Nanobody mutations against a protein of the MetA-pathway of phenol degradation

A phenylalanine on one of the target's strands meets aromatic rings from the starting nanobody, at a site that combines hydrophobic strand residues with polar and charged loops. The target is a protein annotated as MetA-pathway of phenol degradation, and the binder is a VHH of 112 residues. All structures and binding outcomes here are computed, and none is measured.

Target sequence: MRKTALYSAIVVAGVSVSSGALASEWKYTLGTDISSGDYGDSAETEIVSTPFTASYSPSDKWTFKASMPFVQIEGPGGVVPGGDGGVVVGRGNGNGLGNGGQQTQETEIYSESGLGDLWLTGTYSLEPVAERWFFDLSAKYKVPTADEEKGLGTGEADYSLQAEVFTVAGNFTPFATVARKFKGDLPESEIKDVWYMSVGSGYTLTENNSVGLSLDYQQATTDTSDPSTELFGYFNHKLNNQWSAMAYAYMGLADGSPDQGFGFQLSYRPGN

Starting nanobody: EVQLVESGGGLVQAGGSLRLSCVASGIGASLDFMAWYRQPPGNERDWVATIYKSFTTYADSVKGRFTVSRDNAKNTLYLQMNSLEPEDTATYYCWDAFLNIWGQGTLVTVSS

Here is the predicted structure of the unmutated complex.
Amino acid sequence: MRKTALYSAIVVAGVSVSSGALASEWKYTLGTDISSGDYGDSAETEIVSTPFTASYSPSDKWTFKASMPFVQIEGPGGVVPGGDGGVVVGRGNGNGLGNGGQQTQETEIYSESGLGDLWLTGTYSLEPVAERWFFDLSAKYKVPTADEEKGLGTGEADYSLQAEVFTVAGNFTPFATVARKFKGDLPESEIKDVWYMSVGSGYTLTENNSVGLSLDYQQATTDTSDPSTELFGYFNHKLNNQWSAMAYAYMGLADGSPDQGFGFQLSYRPGN
Amino acid sequence: EVQLVESGGGLVQAGGSLRLSCVASGIGASLDFMAWYRQPPGNERDWVATIYKSFTTYADSVKGRFTVSRDNAKNTLYLQMNSLEPEDTATYYCWDAFLNIWGQGTLVTVSS
Repeated sequence: MRKTALYSAIVVAGVSVSSGALASEWKYTLGTDISSGDYGDSAETEIVSTPFTASYSPSDKWTFKASMPFVQIEGPGGVVPGGDGGVVVGRGNGNGLGNGGQQTQETEIYSESGLGDLWLTGTYSLEPVAERWFFDLSAKYKVPTADEEKGLGTGEADYSLQAEVFTVAGNFTPFATVARKFKGDLPESEIKDVWYMSVGSGYTLTENNSVGLSLDYQQATTDTSDPSTELFGYFNHKLNNQWSAMAYAYMGLADGSPDQGFGFQLSYRPGN
Repeated sequence: EVQLVESGGGLVQAGGSLRLSCVASGIGASLDFMAWYRQPPGNERDWVATIYKSFTTYADSVKGRFTVSRDNAKNTLYLQMNSLEPEDTATYYCWDAFLNIWGQGTLVTVSS
């Protein structure tokens, strides 16, 4: 039995404050995410992802994002970044798709790097319900730009539909997310469409500082892997009206070997 | 330190109009998610209106008479109050929902 898929998080903080102006707004984010875990093996897979994200809000209702990571992966193989905070385990079985039909018993550590998959996101903000419940609907699309032969991506397009809700209760900002993720299939890979869920809350410490915590769940991406459950924690710091920073960490809660990671993001909003 | 300062309160006759201002100052102020509340004499604080992004919502008792708006260049939230009634008499507060901070309030008295 193989262990859970490791999240390779390109974390998009849902609690960042944006201007409510009627004019368009750009936001740019540079981040890094370092994660590690095993998958029932004794060797660890380490993934370092360094995404650059551009966000454009032509109105208060619409936000569009494009994100392109530079990815570095090191490990025994059989793990490919999924690009949406996860990995695909069991890729490259004996059917010839990963290894050209070869059977090998070598346990090798490989290292690859390169540009990852391009992610495109559109988000629509709904009118608040009962003056206190705020909903966002999103569609995400993965353009398979990563070098599949290097194991930096699956070579398939993915997309997802997501709904997020939040409210405010004193210093708390409780939130929940649900998504249906549609993974591109190869006939021999058995990659599944999955449900994703997250529940958590932010907490305002000061006018410039906030923290948050969430519990994240994703169904298994293959018949031979387990669902993923992770605890995610973050700290946001507003430097000024243009610059903000976020630090975060997460750990797997599923049985077997723990998965863990941390990251940092720096965001810039040109203008005021 | 972010501070919210309301102004524009005063005495007005029933049927009149008044415009309240809430000026936000300090690093961190954004006005993205703001609300107006009011506290009538001897009563609990009541919600009046909310603005989040371009979405506005109003309490039933003020719908059609009050309008919330924002001027980001001046870092100012407004409450335009028309067709005022004596039951609108209250101290009016602005609130930044994300920061959970309040202004000190401005008194509105509507005489019959």

Numbering runs sequentially along each chain and follows no antibody scheme. The phenylalanine is target Phe134, and the rings against it are binder Phe33 in CDR1 and Tyr52 in CDR2. Each variant is made from, and compared with, the best design so far, which we call the parent sequence.

1. What does F33W, in CDR1, do to binding? The prediction is unfavourable: binding suffers. Binder Phe33 rests against target Phe134 and Val168, and with tryptophan there the nanobody cannot be placed reliably, so we have no new contacts to read. The larger ring may not fit this hydrophobic patch. We keep Phe33.

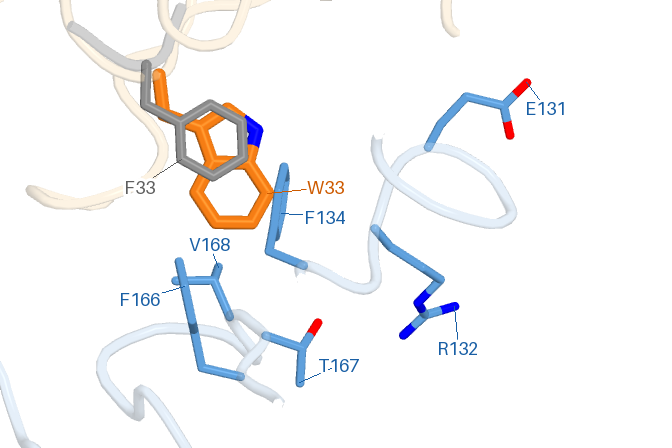
F33W is shown with target Phe134, Phe166 and Val168, with the old side chain in gray, the new one in orange and target residues in blue. Throughout, dashed lines are the polar contacts of just the one model drawn; only those that persist from model to model count as bonds in the text.

2. Would D32N+K53N+F55S count as affinity maturation? No, predicted affinity erodes sharply. In the parent sequence, CDR1 Asp32 lies against target Val17 and Ser18, while in CDR2 Lys53 hydrogen-bonds to target Ser125 and Phe55 covers target Lys61 and Ser125 through Pro128. The variant has no dependable bound structure. Removing the ring is a plausible cause, but we cannot separate the three mutations, and none is kept.

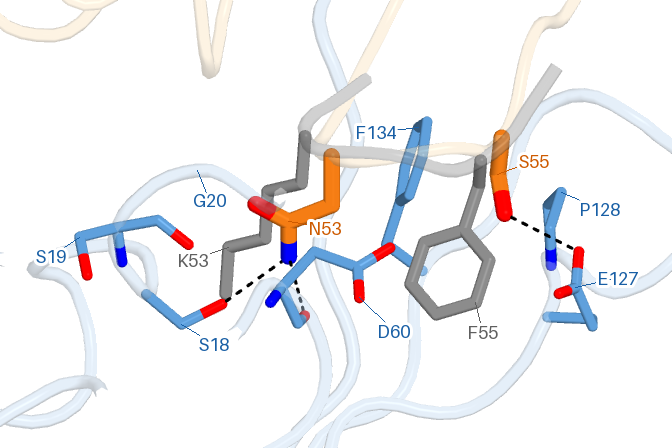
F55S and K53N are shown with target Asp60, Glu127, Pro128 and Phe134.

3. Should the D32F variant bind worse than the parent sequence? No, it is expected to bind about as well. The new CDR1 ring gives up the aspartate's contacts with target Val17 and Ser18 and finds no lasting partner, while binder framework Asn72 gains contact with target Leu22. Hydrophobic bulk seems to buy nothing at this position, and Asp32 stays.

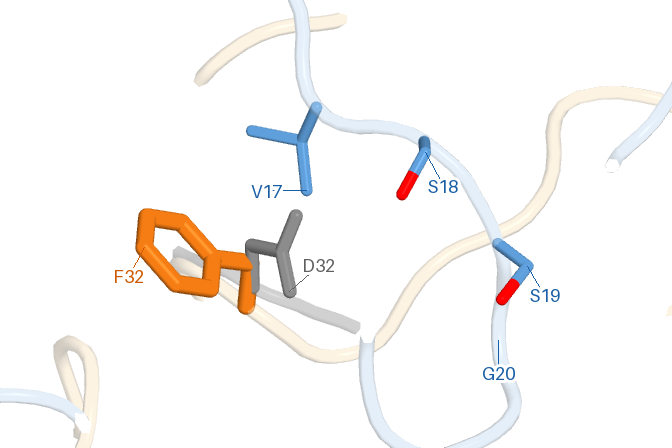
D32F is shown with target Val17, Ser18, Ser19 and Gly20.

4. How would you characterise the effect of D32Q? It is neutral: modelled binding is unaltered. Glutamine only grazes target Gly20, where aspartate meets Val17 and Ser18. Two very different side chains have now shed those contacts at no evident cost, which suggests that they contribute little. The parent sequence stands.

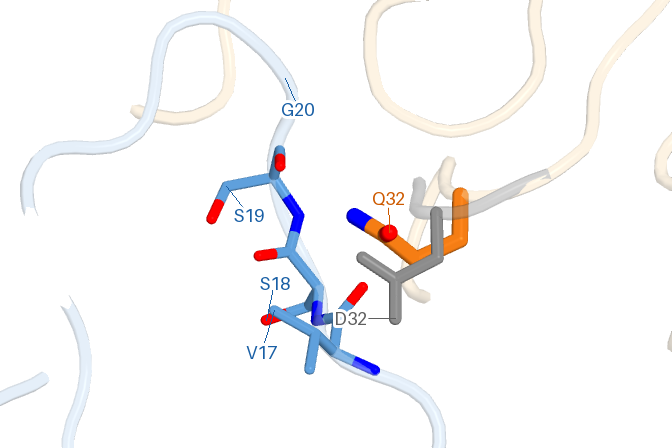
D32Q is shown with the target stretch from Val17 to Gly20.

5. Is D32E+S54G+F55W an affinity-maturing change? Yes, predicted affinity rises. In CDR2, Trp55 lies against target Lys61 and Leu126 through Pro128, as phenylalanine does, and adds hydrogen bonding to the backbone of target Ser125 and Leu126. Gly54 gives up serine's backbone hydrogen bond to target Asp60, and binder Lys53 loses its bond to Ser125. In CDR1, Glu32 merely brushes target Ser18 and Ser19, and Ile27 gains contact with target Asn240. Tryptophan, a broad ring with a hydrogen-bond donor, is a tempting explanation, though this variant does not isolate it. All three mutations go forward.

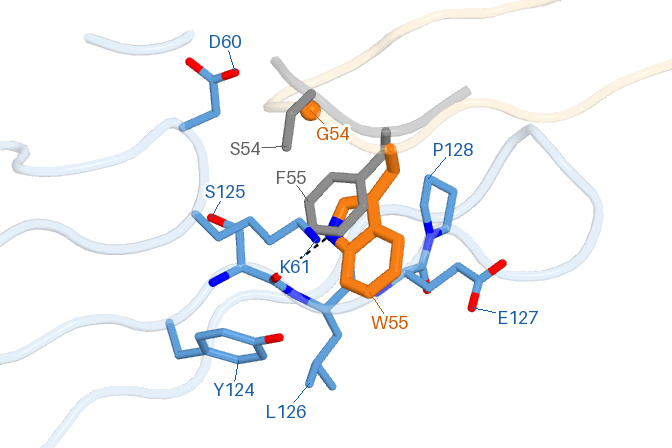
F55W and S54G are shown with target Asp60, Lys61 and Tyr124 through Pro128.

6. Do you expect K53R+G54S+W55F, all in CDR2, to bind worse than the parent sequence? Yes, it is predicted to be weaker. Arg53 hydrogen-bonds to target Ser125 and Ser54 regains the bond to target Asp60, but Phe55 lacks tryptophan's bonds to the target backbone. Binder Ile27 also leaves target Asn240, and framework Arg70 loses a salt bridge with Asp60. The gains apparently fail to cover the losses, and we drop the variant.

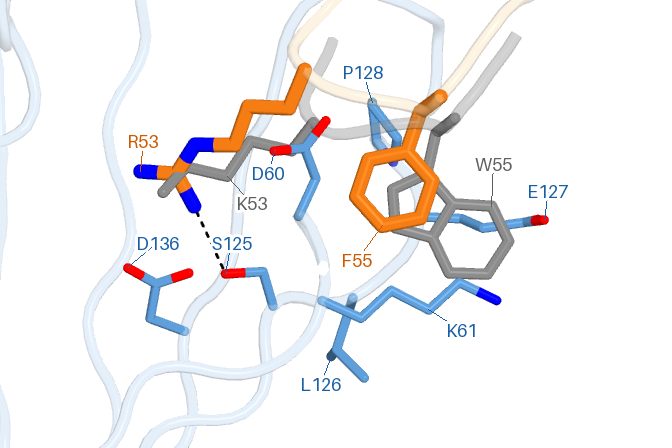
W55F and K53R are shown with target Asp60, Lys61 and Ser125 through Pro128.

7. What is the effect of G26K+Y52V+A97V, one mutation in each CDR? It is strongly unfavourable: computed binding suffers badly. Binder Tyr52 spans target Phe134 and Phe166, whereas valine reaches only Phe134. Lys26 skims target Glu207, and Val97 settles against target Val168. Elsewhere, binder Lys53 gains a salt bridge with target Asp136, and binder Asn100 slips off target Gly170. The missing ring is a reasonable suspect, though not the only one. The parent sequence is unchanged.

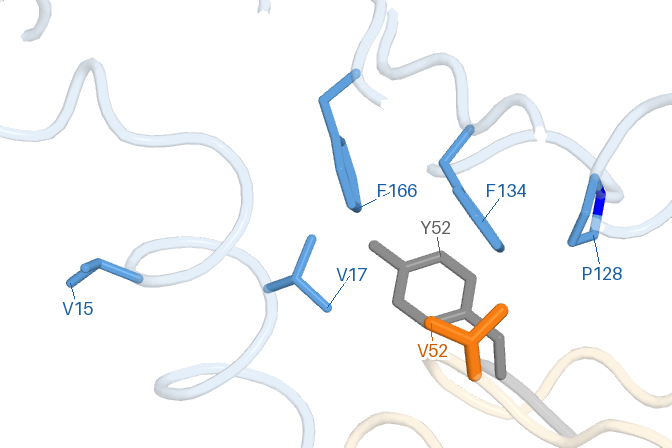
Y52V is shown with target Pro128, Phe134 and Phe166.

8. Does T57I, in CDR2, mature affinity? Yes, modelled affinity improves. Threonine contacts target Glu131, and isoleucine keeps that contact while also reaching target Pro128. A larger, wholly nonpolar side chain probably suits the hydrocarbon ring of proline. Ile57 joins the parent sequence.

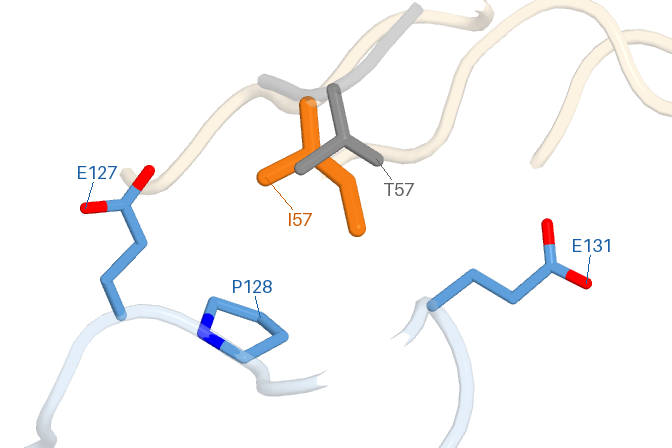
T57I is shown with target Glu127, Pro128 and Glu131.

9. Should L31I+G54S+W55F bind worse than the parent sequence? Yes, far worse, by prediction. CDR1 position 31 has no persistent target contact with either side chain. Ser54 again bonds to target Asp60, and Phe55 again covers the target's Leu126 to Pro128 loop without bonding to its backbone. Binder Lys53 gains a hydrogen bond to target Ser125, while Ile27 loses target Asn240. G54S and W55F have now appeared together in two poorer variants, which casts suspicion on the pair. Nothing is carried forward.

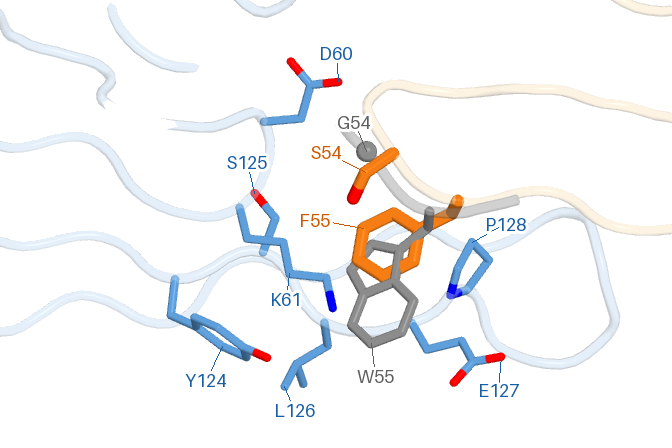
W55F and G54S are shown with target Asp60, Lys61 and Tyr124 through Pro128.

10. How does E32R, in CDR1, affect binding? Unfavourably: predicted binding weakens. Glutamate has no stable partner, while arginine lies against target Ser19 and Gly20. Binder Ile57 gains target Glu127, and binder Ile27 loses target Asn240. The charge reversal may matter, but the contacts do not clearly explain the result. We keep Glu32.

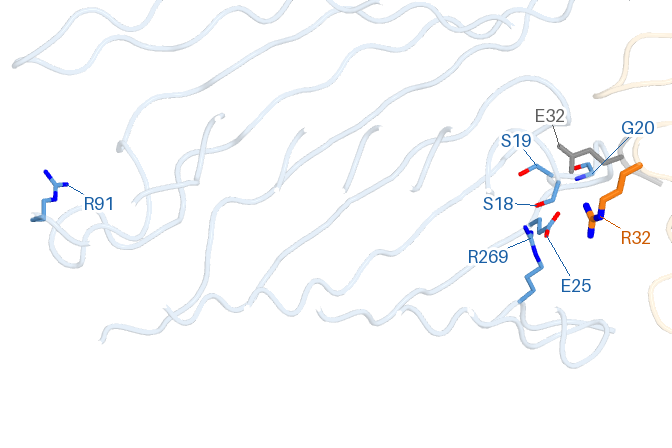
E32R is shown with target Ser19, Gly20, Arg91 and Arg269.

11. Would you call A97Y, in CDR3, affinity-maturing? Yes, computed affinity increases. Alanine scarcely reaches target Val168 and Gly170, whereas tyrosine presses against target Phe134 and Val168 and hydrogen-bonds to the backbone of Glu131. It appears to fill unused space, with a ring for the hydrophobic patch and a hydroxyl for the polar edge. Binder Lys53 also gains a bond to target Ser125, and Ile57 reaches target Glu127. Tyr97 enters the parent sequence.

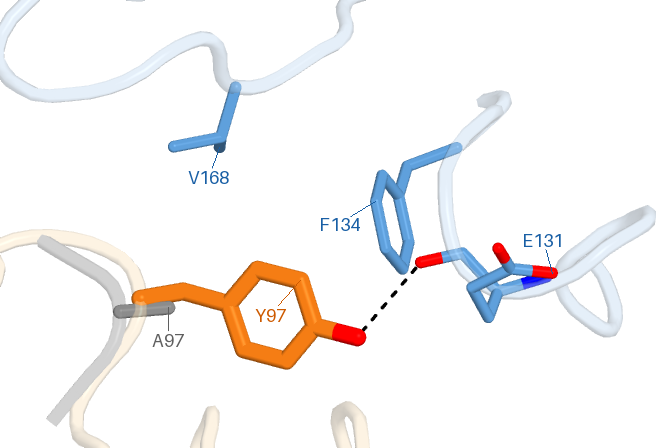
A97Y is shown with target Glu131, Phe134 and Val168.

12. Is the I27H variant likely to bind worse than the parent sequence? No, the prediction is about the same. In CDR1, histidine leaves isoleucine's partner, target Asn240, and only brushes Glu207 and Asn208. Binder Lys53 and Phe98 also lose their packing against target Ser125 and Phe166, respectively. The Asn240 contact looks dispensable, so its loss probably does not explain the earlier setbacks. Ile27 stays.

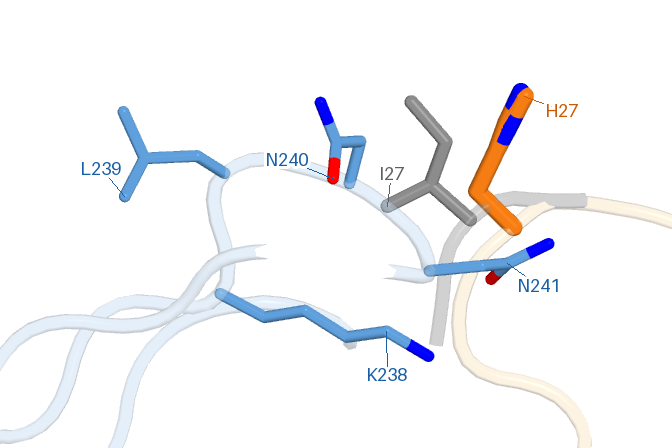
I27H is shown with target Lys238, Leu239, Asn240 and Asn241.

13. What happens to binding with I27M+G28T+K53R? The effect is neutral: predicted binding holds steady. In CDR1, Met27 lets go of target Asn240, and Thr28, like glycine, just skirts target Lys238 and Asn241. In CDR2, Arg53 reproduces lysine's packing and hydrogen bond with target Ser125, so either long basic side chain seems to serve. We retain the parent sequence.

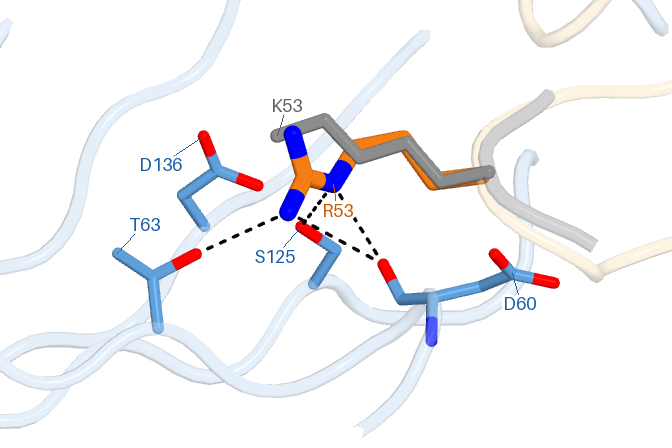
K53R is shown with target Asp60, Ser125 and Asp136.

14. Would G28L, in CDR1, mature affinity? No, modelled affinity stays flat. Glycine hardly meets the target, whereas leucine lies against target Glu207, Asn208, Lys238 and Asn240, and binder Ile27 gains a backbone hydrogen bond to target Asn241. These partners are polar or charged, so perhaps a hydrophobic side chain earns little by covering them. Gly28 remains.

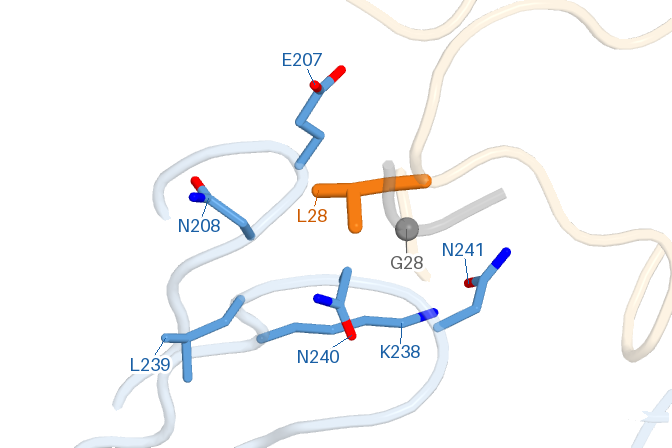
G28L is shown with target Glu207, Asn208, Lys238 and Asn240.

15. Should Y52N, in CDR2, bind worse than the parent sequence? Yes, it is expected to be far weaker. Tyrosine touches target Pro128, Phe134 and Phe166, and asparagine keeps only Phe134. Target Val168 also exchanges its contact with binder Phe33 for one with Phe98. This mutation isolates position 52 and agrees with the valine variant: a smaller side chain, polar or not, seems unable to span the patch. We keep Tyr52.

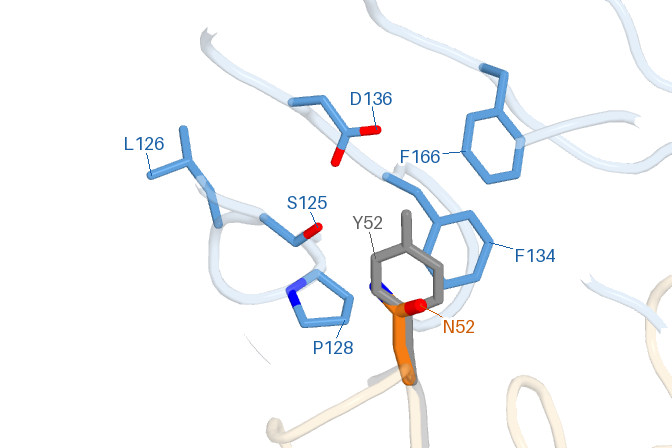
Y52N is shown with target Pro128, Phe134 and Phe166.

16. What does W55F do on its own? It is highly unfavourable: predicted binding falls steeply. Phenylalanine covers much the same target surface but makes no hydrogen bonds to the backbone of Ser125 and Leu126. Binder Lys53 and Tyr97 also lose packing against target Ser125 and Phe134, respectively. We can now credit tryptophan itself, probably for its hydrogen bonding and perhaps for its size, in line with both earlier variants containing W55F. Trp55 stays.

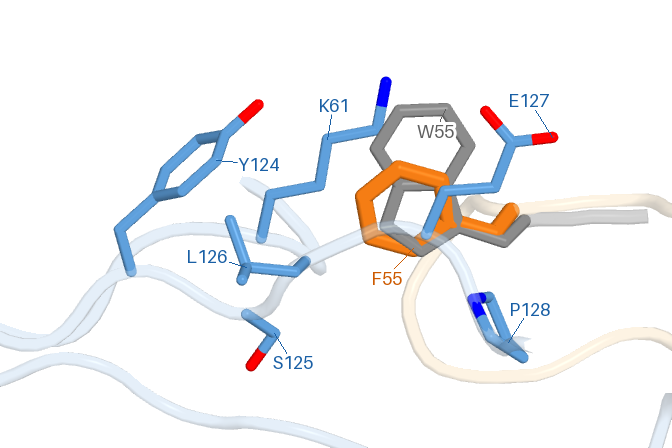
W55F is shown with target Lys61 and Tyr124 through Pro128.

17. Is I27L, in CDR1, an affinity-maturing mutation? No, computed affinity is level. Leucine rests against target Asn240 just as isoleucine does. Taken with histidine and methionine, this suggests a tolerant position, and the parent sequence stands.

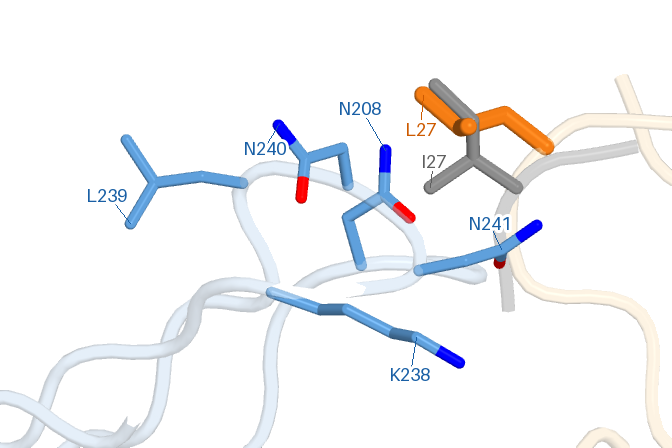
I27L is shown with target Asn208, Lys238 and Asn240.

The best design overall is variant 11, which carries D32E+S54G+F55W+T57I+A97Y. It is predicted to bind far better than the starting nanobody, and its interface is modelled with confidence.

Final sequence: EVQLVESGGGLVQAGGSLRLSCVASGIGASLEFMAWYRQPPGNERDWVATIYKGWTIYADSVKGRFTVSRDNAKNTLYLQMNSLEPEDTATYYCWDYFLNIWGQGTLVTVSS

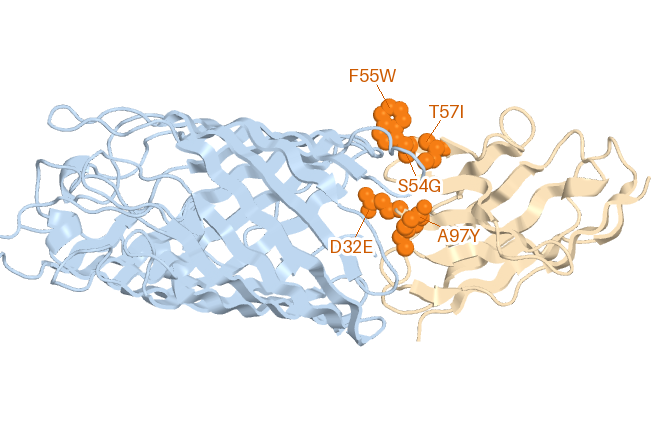
The whole final complex is shown with the target in pale blue, the binder in pale orange and the side chains that differ from the start as orange spheres.

So what does this target want from a binder? The predictions favour aromatic rings over the hydrophobic patch of target Phe134, Phe166 and Val168, supplied by binder Phe33, Tyr52 and Tyr97. Along target Ser125 to Glu131, they favour tryptophan at binder position 55, which both covers the loop and bonds to its backbone, and a nonpolar isoleucine at 57, beside target Pro128.

Polar contacts surround this core. Lysine at binder position 53, or apparently arginine, bonds to target Ser125. Binder Arg70 pairs with target Asp60, and binder Phe98 and Asn100 bond to target Thr204 and Asn171, although no variant mutates those three binder residues.

The predictions argue against shrinking Tyr52, returning Trp55 to phenylalanine, enlarging Phe33 to tryptophan or placing arginine at 32. They show no benefit from the mutations tried at 27 and 28, even when contacts are added. What they favour is a well-sized side chain on the target's nonpolar surface, ideally one that also hydrogen-bonds to the backbone nearby.